A helical surface crowded with charges poses an awkward problem for an antibody: acidic and basic side chains sit a turn apart, with only scattered hydrophobic groups between them, and every polar group that gets buried needs a partner to replace its water. The surface here belongs to the small subunit of bacterial exodeoxyribonuclease 7.

Target sequence: MENINTSEKKINNLTFEEALKKLEENVLTLEKGDIGLDESIKIYEDGIKYSDYLLQRLDSAEKRIEELSAKNAEKDKQSFGVENLNI

Starting antibody Fv: VH: QVQLQQPGAELVKPGASVKLSCKASGYLLGLYDINWVKQRPGQGLEWIGNIVPLDGDTNYNERFKSKATLTVDTSSSTAYMQLSSLTSDDSAVYYCARLPSRPHPESYWGQGTLVTVSA VL: EIVMTQAAPSVPVTPGESVSISCRSSKSLLDHLGDNQLYWFLQRPGQSPQLLIYRASNRASGVPDRFSGSGSGTAFTLRISRVEAEDVGVYYCLQNTQYPLTFGAGTKLELK

Computed backbone of the complex, before any changes:
Amino acid sequence: MENINTSEKKINNLTFEEALKKLEENVLTLEKGDIGLDESIKIYEDGIKYSDYLLQRLDSAEKRIEELSAKNAEKDKQSFGVENLNI
Amino acid sequence: QVQLQQPGAELVKPGASVKLSCKASGYLLGLYDINWVKQRPGQGLEWIGNIVPLDGDTNYNERFKSKATLTVDTSSSTAYMQLSSLTSDDSAVYYCARLPSRPHPESYWGQGTLVTVSA
Amino acid sequence: EIVMTQAAPSVPVTPGESVSISCRSSKSLLDHLGDNQLYWFLQRPGQSPQLLIYRASNRASGVPDRFSGSGSGTAFTLRISRVEAEDVGVYYCLQNTQYPLTFGAGTKLELK
Repeated sequence: MENINTSEKKINNLTFEEALKKLEENVLTLEKGDIGLDESIKIYEDGIKYSDYLLQRLDSAEKRIEELSAKNAEKDKQSFGVENLNI
Repeated sequence: QVQLQQPGAELVKPGASVKLSCKASGYLLGLYDINWVKQRPGQGLEWIGNIVPLDGDTNYNERFKSKATLTVDTSSSTAYMQLSSLTSDDSAVYYCARLPSRPHPESYWGQGTLVTVSA
Repeated sequence: EIVMTQAAPSVPVTPGESVSISCRSSKSLLDHLGDNQLYWFLQRPGQSPQLLIYRASNRASGVPDRFSGSGSGTAFTLRISRVEAEDVGVYYCLQNTQYPLTFGAGTKLELK
């Protein structure tokens, strides 16, 4: 309960790039293998949260891109048909 | 346990505005978009838009861009939708929901708020 | 905008029968990872929608195995084997590949 709220505040204060950097740092720490089990589990759990957030942001970005691509295809059809060569 | 709590009903007058709340519990609000869905009596589901809690980014269905405004208060774990310039066409049940997506296939819905626009 | 079409507005059924509900999309819902971003919901009378099937063919947690989904690209089917009284309600498909997100108009399953 308390841990959930604490993690939410951390995530809510991060940009995409900051969250990616935090995930990379967590991976490096786990790869060293110099920490105890309890700390390893915590770092792994935090890494999952960063990963979940980053995947959500990528998914949203892809849906925006698909929407824009559909709109641009319609504009390109209209522009091609009545293109004005105002160079 | 993931829960999205909404008030049951709002009675409002034409021309007014209403601000609907959606209180999230049992999960990290910042990790997941909150979606809003309209359902008129006896009708289907319409996606209004969503809000990304981390930075407040919104995506709106163009049909609702001038009608709905989505916000979030992360300190209270509450998402809001304000509906403006209400008419009888706005009388509906409004749900907040986590909708399933590629990375997160789970789905959770509030109970819905029945908005009735009546003189 | 992707249009989701559920051609049958209602389907009458006798308990114990099997039925299929169709959903078509105006654009392929197959993503670059090979998954179809198509979701099926049931809304029972007086209730919020409940997820039944995710990514076209996967049952959500707690959903009986008499529900199954199939299809790919632009054509999808929800199959309900041995319909029970509790299956009454309206079935909606949802696409989540492109904004705006869009639902089908719904197919109402009614007992005869």

Binder residues carry H: for the heavy chain or L: for the light chain, and target residues have no prefix. Numbering is sequential along each chain rather than following an antibody scheme. All structures are models, and the effects on binding are estimates that no experiment has tested. Each trial is built on and compared with the reference, meaning the best design so far, initially the starting Fv.

The first trial, H:V52E in CDR-H2, gives a much poorer predicted binder. H:Val52 rests against Arg57, so a glutamate might seem well placed for a salt bridge, but the variant has no reliable modeled pose. Possibly the spot is too enclosed to accommodate a carboxylate.

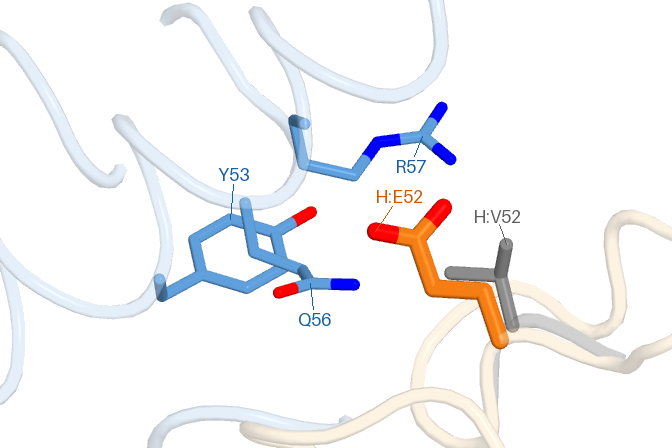
H:V52E is overlaid on the reference pose, with the old side chain in gray, the new one in orange, and target residues Tyr53, Gln56 and Arg57 in blue. These views use one predicted model apiece and draw its polar contacts as dashes; some don't hold up in repeat predictions, and the text doesn't count them.

With H:L54R/L:T97K, predicted binding is essentially unchanged, and the reference stays. In CDR-H2, H:Leu54 touches Ile11, Asn12, Leu14 and Tyr53, whereas arginine keeps only the last two. In CDR-L3, L:Lys97 gains a salt bridge to Glu66, which threonine only grazes. Meanwhile Arg57 trades H:Asp55 for H:Asp33 as a partner, and H:Leu31 loses Ile11. The gains and losses may simply cancel.

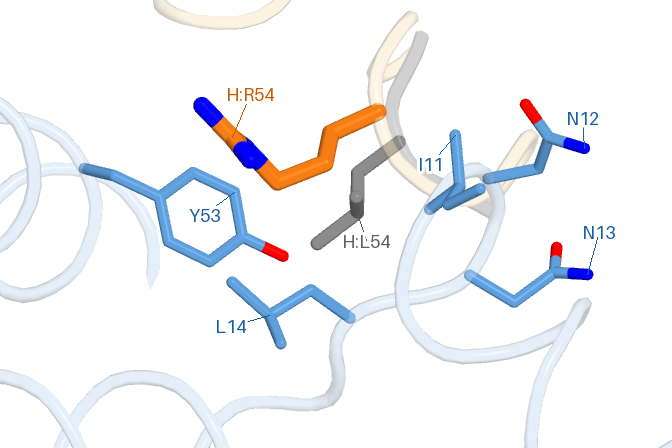
H:L54R is shown with Ile11, Asn12, Leu14 and Tyr53.

H:D33K, in CDR-H1, makes a poorer predicted binder. The aspartate lies against Gln56 and hydrogen-bonds to it, while the lysine variant cannot be placed with confidence. A longer side chain of opposite charge, unable to accept a hydrogen bond, probably cannot reproduce that arrangement.

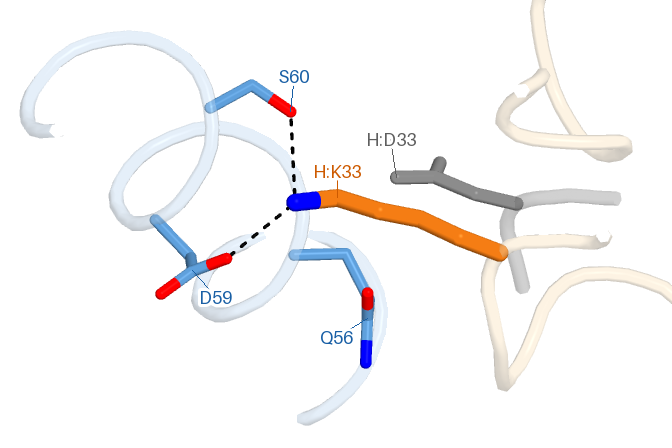
H:D33K is shown beside Gln56, Asp59 and Ser60.

The substitution H:L54E produces a far poorer predicted binder. Leucine's contacts around Ile11, Leu14 and Tyr53 give way to an uncertain pose. A plausible cost is stripping water from a carboxylate beside this largely nonpolar patch.

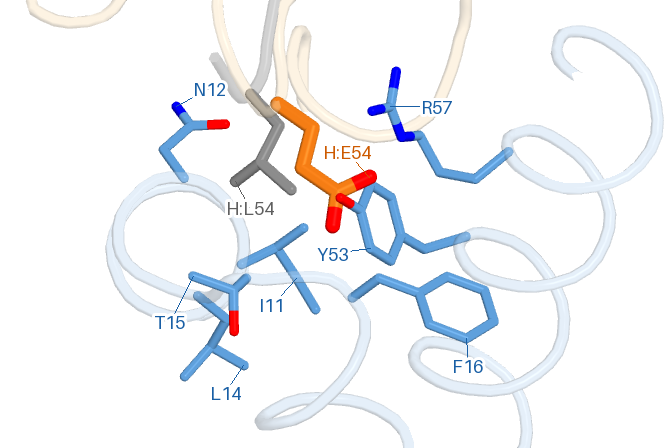
H:L54E is laid onto the reference pose near Ile11, Asn12, Leu14 and Tyr53.

Next comes H:Y27L/L:N96G, a much poorer predicted binder. H:Tyr27 in CDR-H1 has no consistent target contact, while L:Asn96 in CDR-L3 hydrogen-bonds to Lys63. No dependable complex emerges. Losing the amide could explain this, but so could a change in how CDR-H1 is supported.

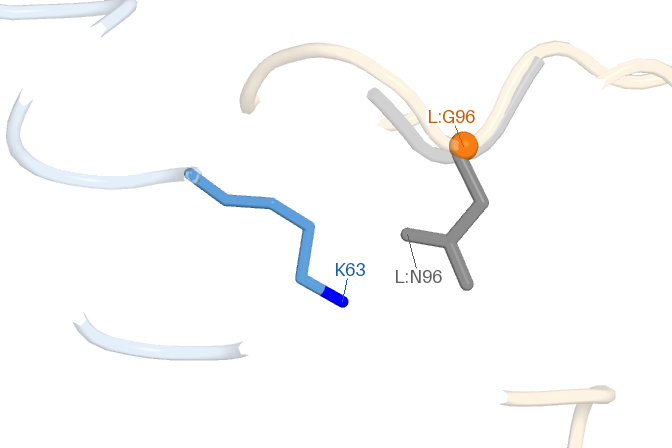
L:N96G is overlaid on the reference pose beside Lys63.

Combining H:N59Q/L:Y99H also yields a far poorer predicted binder. In the reference, H:Asn59 of CDR-H2 hydrogen-bonds to Arg64, and L:Tyr99 of CDR-L3 bonds to Ser60 while lying across Lys63, Arg64 and Glu67. Both substitutions look conservative, yet both alter the reach of a polar group. The pose becomes uncertain, and their effects cannot be separated.

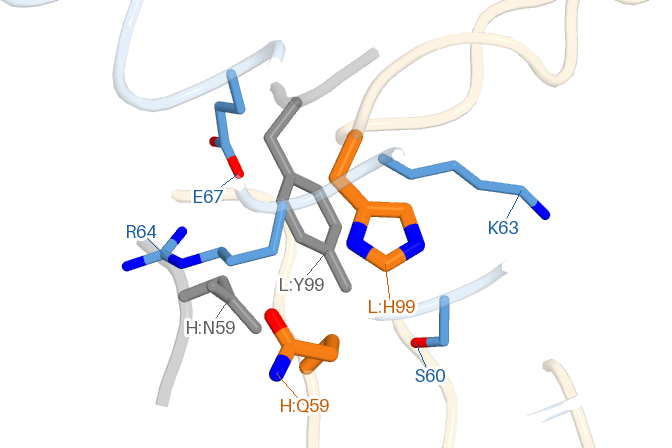
L:Y99H and H:N59Q appear with Ser60, Lys63, Arg64 and Glu67.

On its own, L:Y99D is a much poorer predicted binder, with no trustworthy pose. Aspartate might look suited to Lys63 and Arg64, but it lacks the ring that covers their side chains and is probably too short to reach Ser60. Shape seems to matter more here than complementary charge.

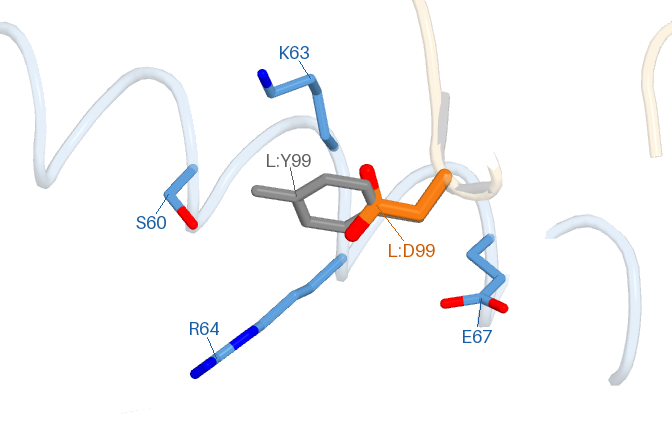
L:Y99D is laid onto the reference pose among Ser60, Lys63, Arg64 and Glu67.

The H:R102Y/L:N96S trial returns a far poorer predicted binder. H:Arg102 in CDR-H3 forms salt bridges with Asp59 and Glu62, which neutral tyrosine cannot do, and serine has less reach toward Lys63 than asparagine. Either change could account for the lack of a well-defined complex.

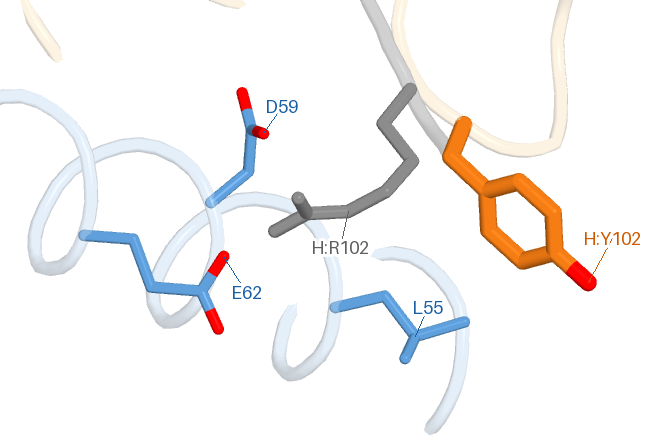
H:R102Y is overlaid on the reference pose near Leu55, Asp59 and Glu62.

Changing two CDR-L3 neighbors, L:N96L/L:T97D, leaves a much poorer predicted binder. Leucine cannot accept the hydrogen bond from Lys63, and aspartate puts a negative charge where threonine brushes both Lys63 and Glu66. Repulsion from Glu66 is conceivable, though there is no reliable pose to show it.

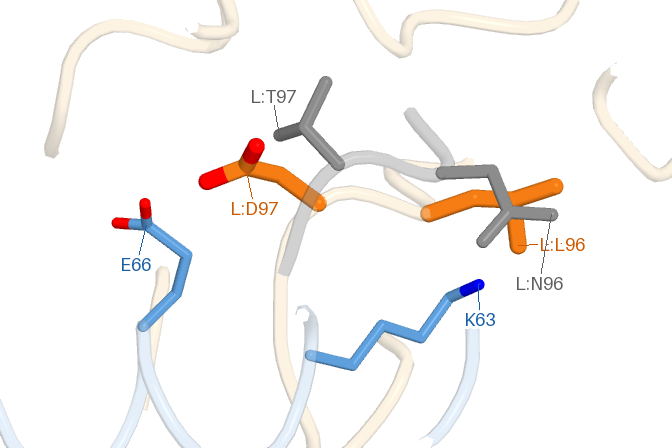
L:N96L and L:T97D are shown with Lys63 and Glu66.

H:Y32K/L:N96A is likewise a far poorer predicted binder. H:Tyr32 in CDR-H1 only skims Asp52, and although lysine could in principle pair with that acid, no convincing complex results. Alanine again removes the Lys63 hydrogen bond. That recurring loss implicates L:Asn96, although each of its replacements comes with a second substitution.

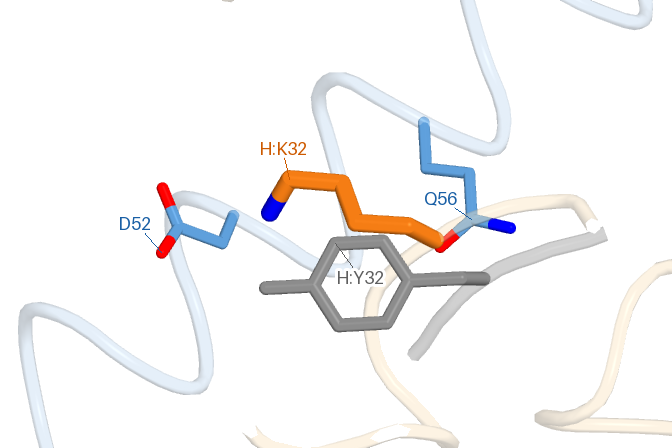
H:Y32K is shown near Asp52 and Gln56.

H:L54G gives a better predicted binder and becomes the reference. Glycine surrenders leucine's packing and only grazes Asn12, Asn13, Leu14 and Tyr53. Elsewhere, H:Gly30 gains a backbone hydrogen bond to Asn12, and H:Leu28 loses contact with Lys49. Since arginine is tolerated in a pair and glutamate fares badly, leucine's packing seems dispensable and negative charge unwelcome. Removing the side chain may let the backbone settle closer.

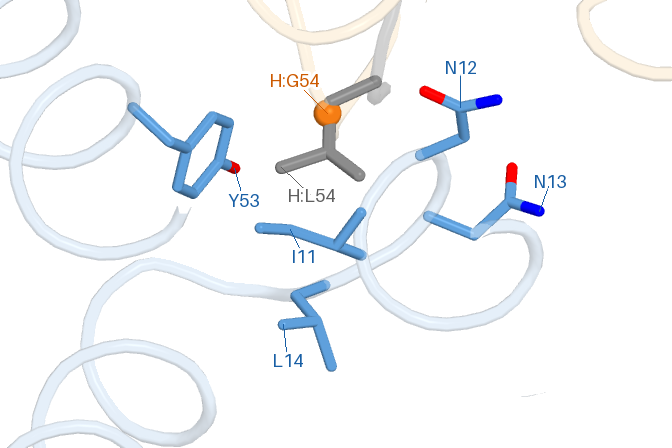
H:L54G appears with Ile11, Asn12, Asn13, Leu14 and Tyr53.

Added to that reference, H:T58D/L:Y99M makes a much poorer predicted binder. H:Thr58 in CDR-H2 hardly meets Arg64, whereas L:Tyr99 supplies both ring packing and the Ser60 hydrogen bond. The variant's placement is uncertain. Loss of the tyrosine is the likelier cause, in line with its other replacements, but the new aspartate may contribute.

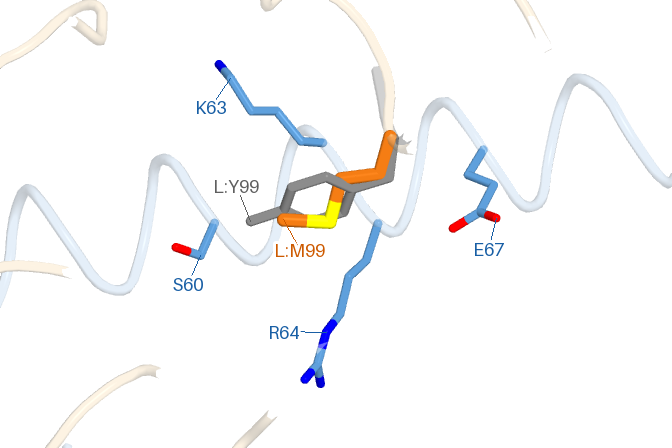
L:Y99M is shown among Ser60, Lys63, Arg64 and Glu67.

H:D57K/L:T97L makes a better predicted binder, and both substitutions are carried forward. In CDR-H2, the salt bridge from H:Asp57 to Arg64 is replaced by a lysine lying against that arginine despite their like charges. L:Leu97, like threonine, scarcely touches Lys63 and Glu66. These local contacts do not explain the gain. It may come from wider adjustments: H:Leu28 regains Lys49, H:Tyr32 settles against Asp52 and L:His32 meets Glu62, although the H:Gly30 bond to Asn12 is lost.

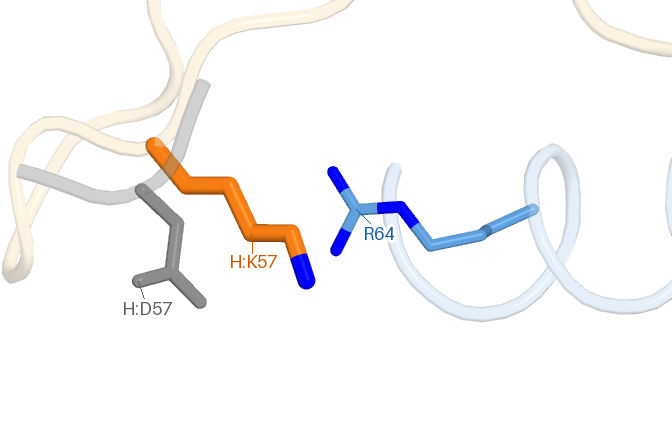
H:D57K is shown beside Arg64.

With H:P53L in CDR-H2, the result is a poorer predicted binder. Proline nestles against Tyr53 and Gln56, while leucine merely brushes Asn12 in a shifted pose. H:Tyr32 picks up Tyr53, and H:Val52 and H:Asp55 engage Arg57, but H:Leu28 and H:Leu31 both lose Lys49, and H:Leu31 also loses Ile11. The compact, rigid proline probably helps seat the loop, and it stays.

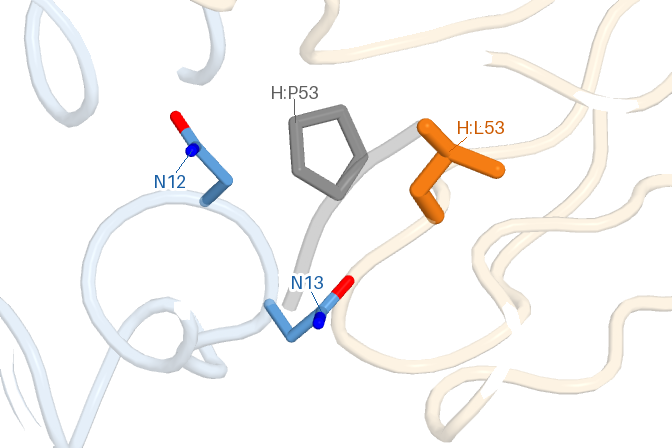
H:P53L is shown near Asn12 and Asn13, with the reference binder laid onto the new pose.

H:L28G/H:H104F is a much better predicted binder and takes over as the reference. In CDR-H1, glycine gives up leucine's packing against Glu8 and Lys49, while H:Leu31 gains Glu8 and loses Tyr53. In CDR-H3, phenylalanine forfeits histidine's hydrogen bond to the Asp52 backbone, but keeps contact with Asp52 and Gln56 and adds Leu55. The hydrogen bond between H:Asp33 and Gln56 becomes a backbone one. Better nonpolar coverage and a more adaptable CDR-H1 are both plausible, and neither substitution can be credited alone.

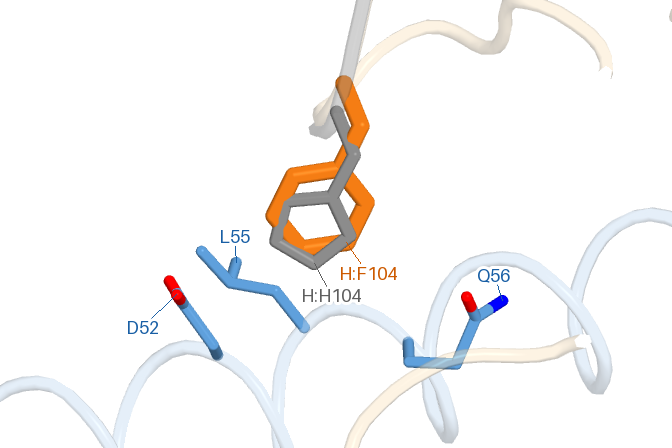
H:H104F appears with Asp52, Leu55 and Gln56.

The best design overall carries H:L28G/H:L54G/H:D57K/H:H104F/L:T97L and is a far better predicted binder than the start.

Its sequence: VH: QVQLQQPGAELVKPGASVKLSCKASGYGLGLYDINWVKQRPGQGLEWIGNIVPGDGKTNYNERFKSKATLTVDTSSSTAYMQLSSLTSDDSAVYYCARLPSRPFPESYWGQGTLVTVSA VL: EIVMTQAAPSVPVTPGESVSISCRSSKSLLDHLGDNQLYWFLQRPGQSPQLLIYRASNRASGVPDRFSGSGSGTAFTLRISRVEAEDVGVYYCLQNLQYPLTFGAGTKLELK

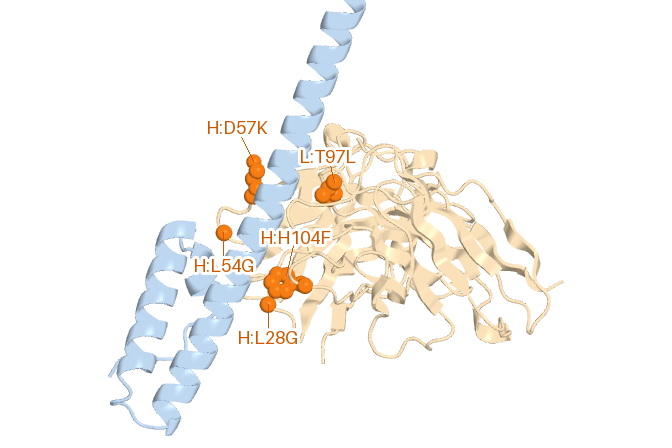
The whole final complex is shown with the target in pale blue, the binder in pale orange, and side chains that differ from the start as orange spheres.

For this target, the predictions favor rings laid along the helix and a few well-placed hydrogen bonds. On the light chain, that means tyrosine at L:99 against Ser60, Lys63 and Arg64, and probably asparagine at L:96 for Lys63, with L:Lys27 and L:Gln98 engaging Glu66 nearby. On the heavy chain, they favor aspartate at H:33 beside Gln56, a small nonpolar valine at H:52, proline at H:53 and glycine at H:54, which makes a backbone hydrogen bond to Asn12 in the final model. H:Leu31 covers Glu8, Ile11 and Lys49, while H:Pro103 and H:Phe104 cover Leu55. Support for H:Phe104 with H:Gly28, and for H:Lys57 with L:Leu97, applies only to the pairs.

The predictions argue against glutamate at H:52 or H:54, lysine at H:33, leucine at H:53, and giving up the tyrosine at L:99. On this surface, a nearby opposite charge is a weak reason to choose a side chain, and close fit appears to be the better guide.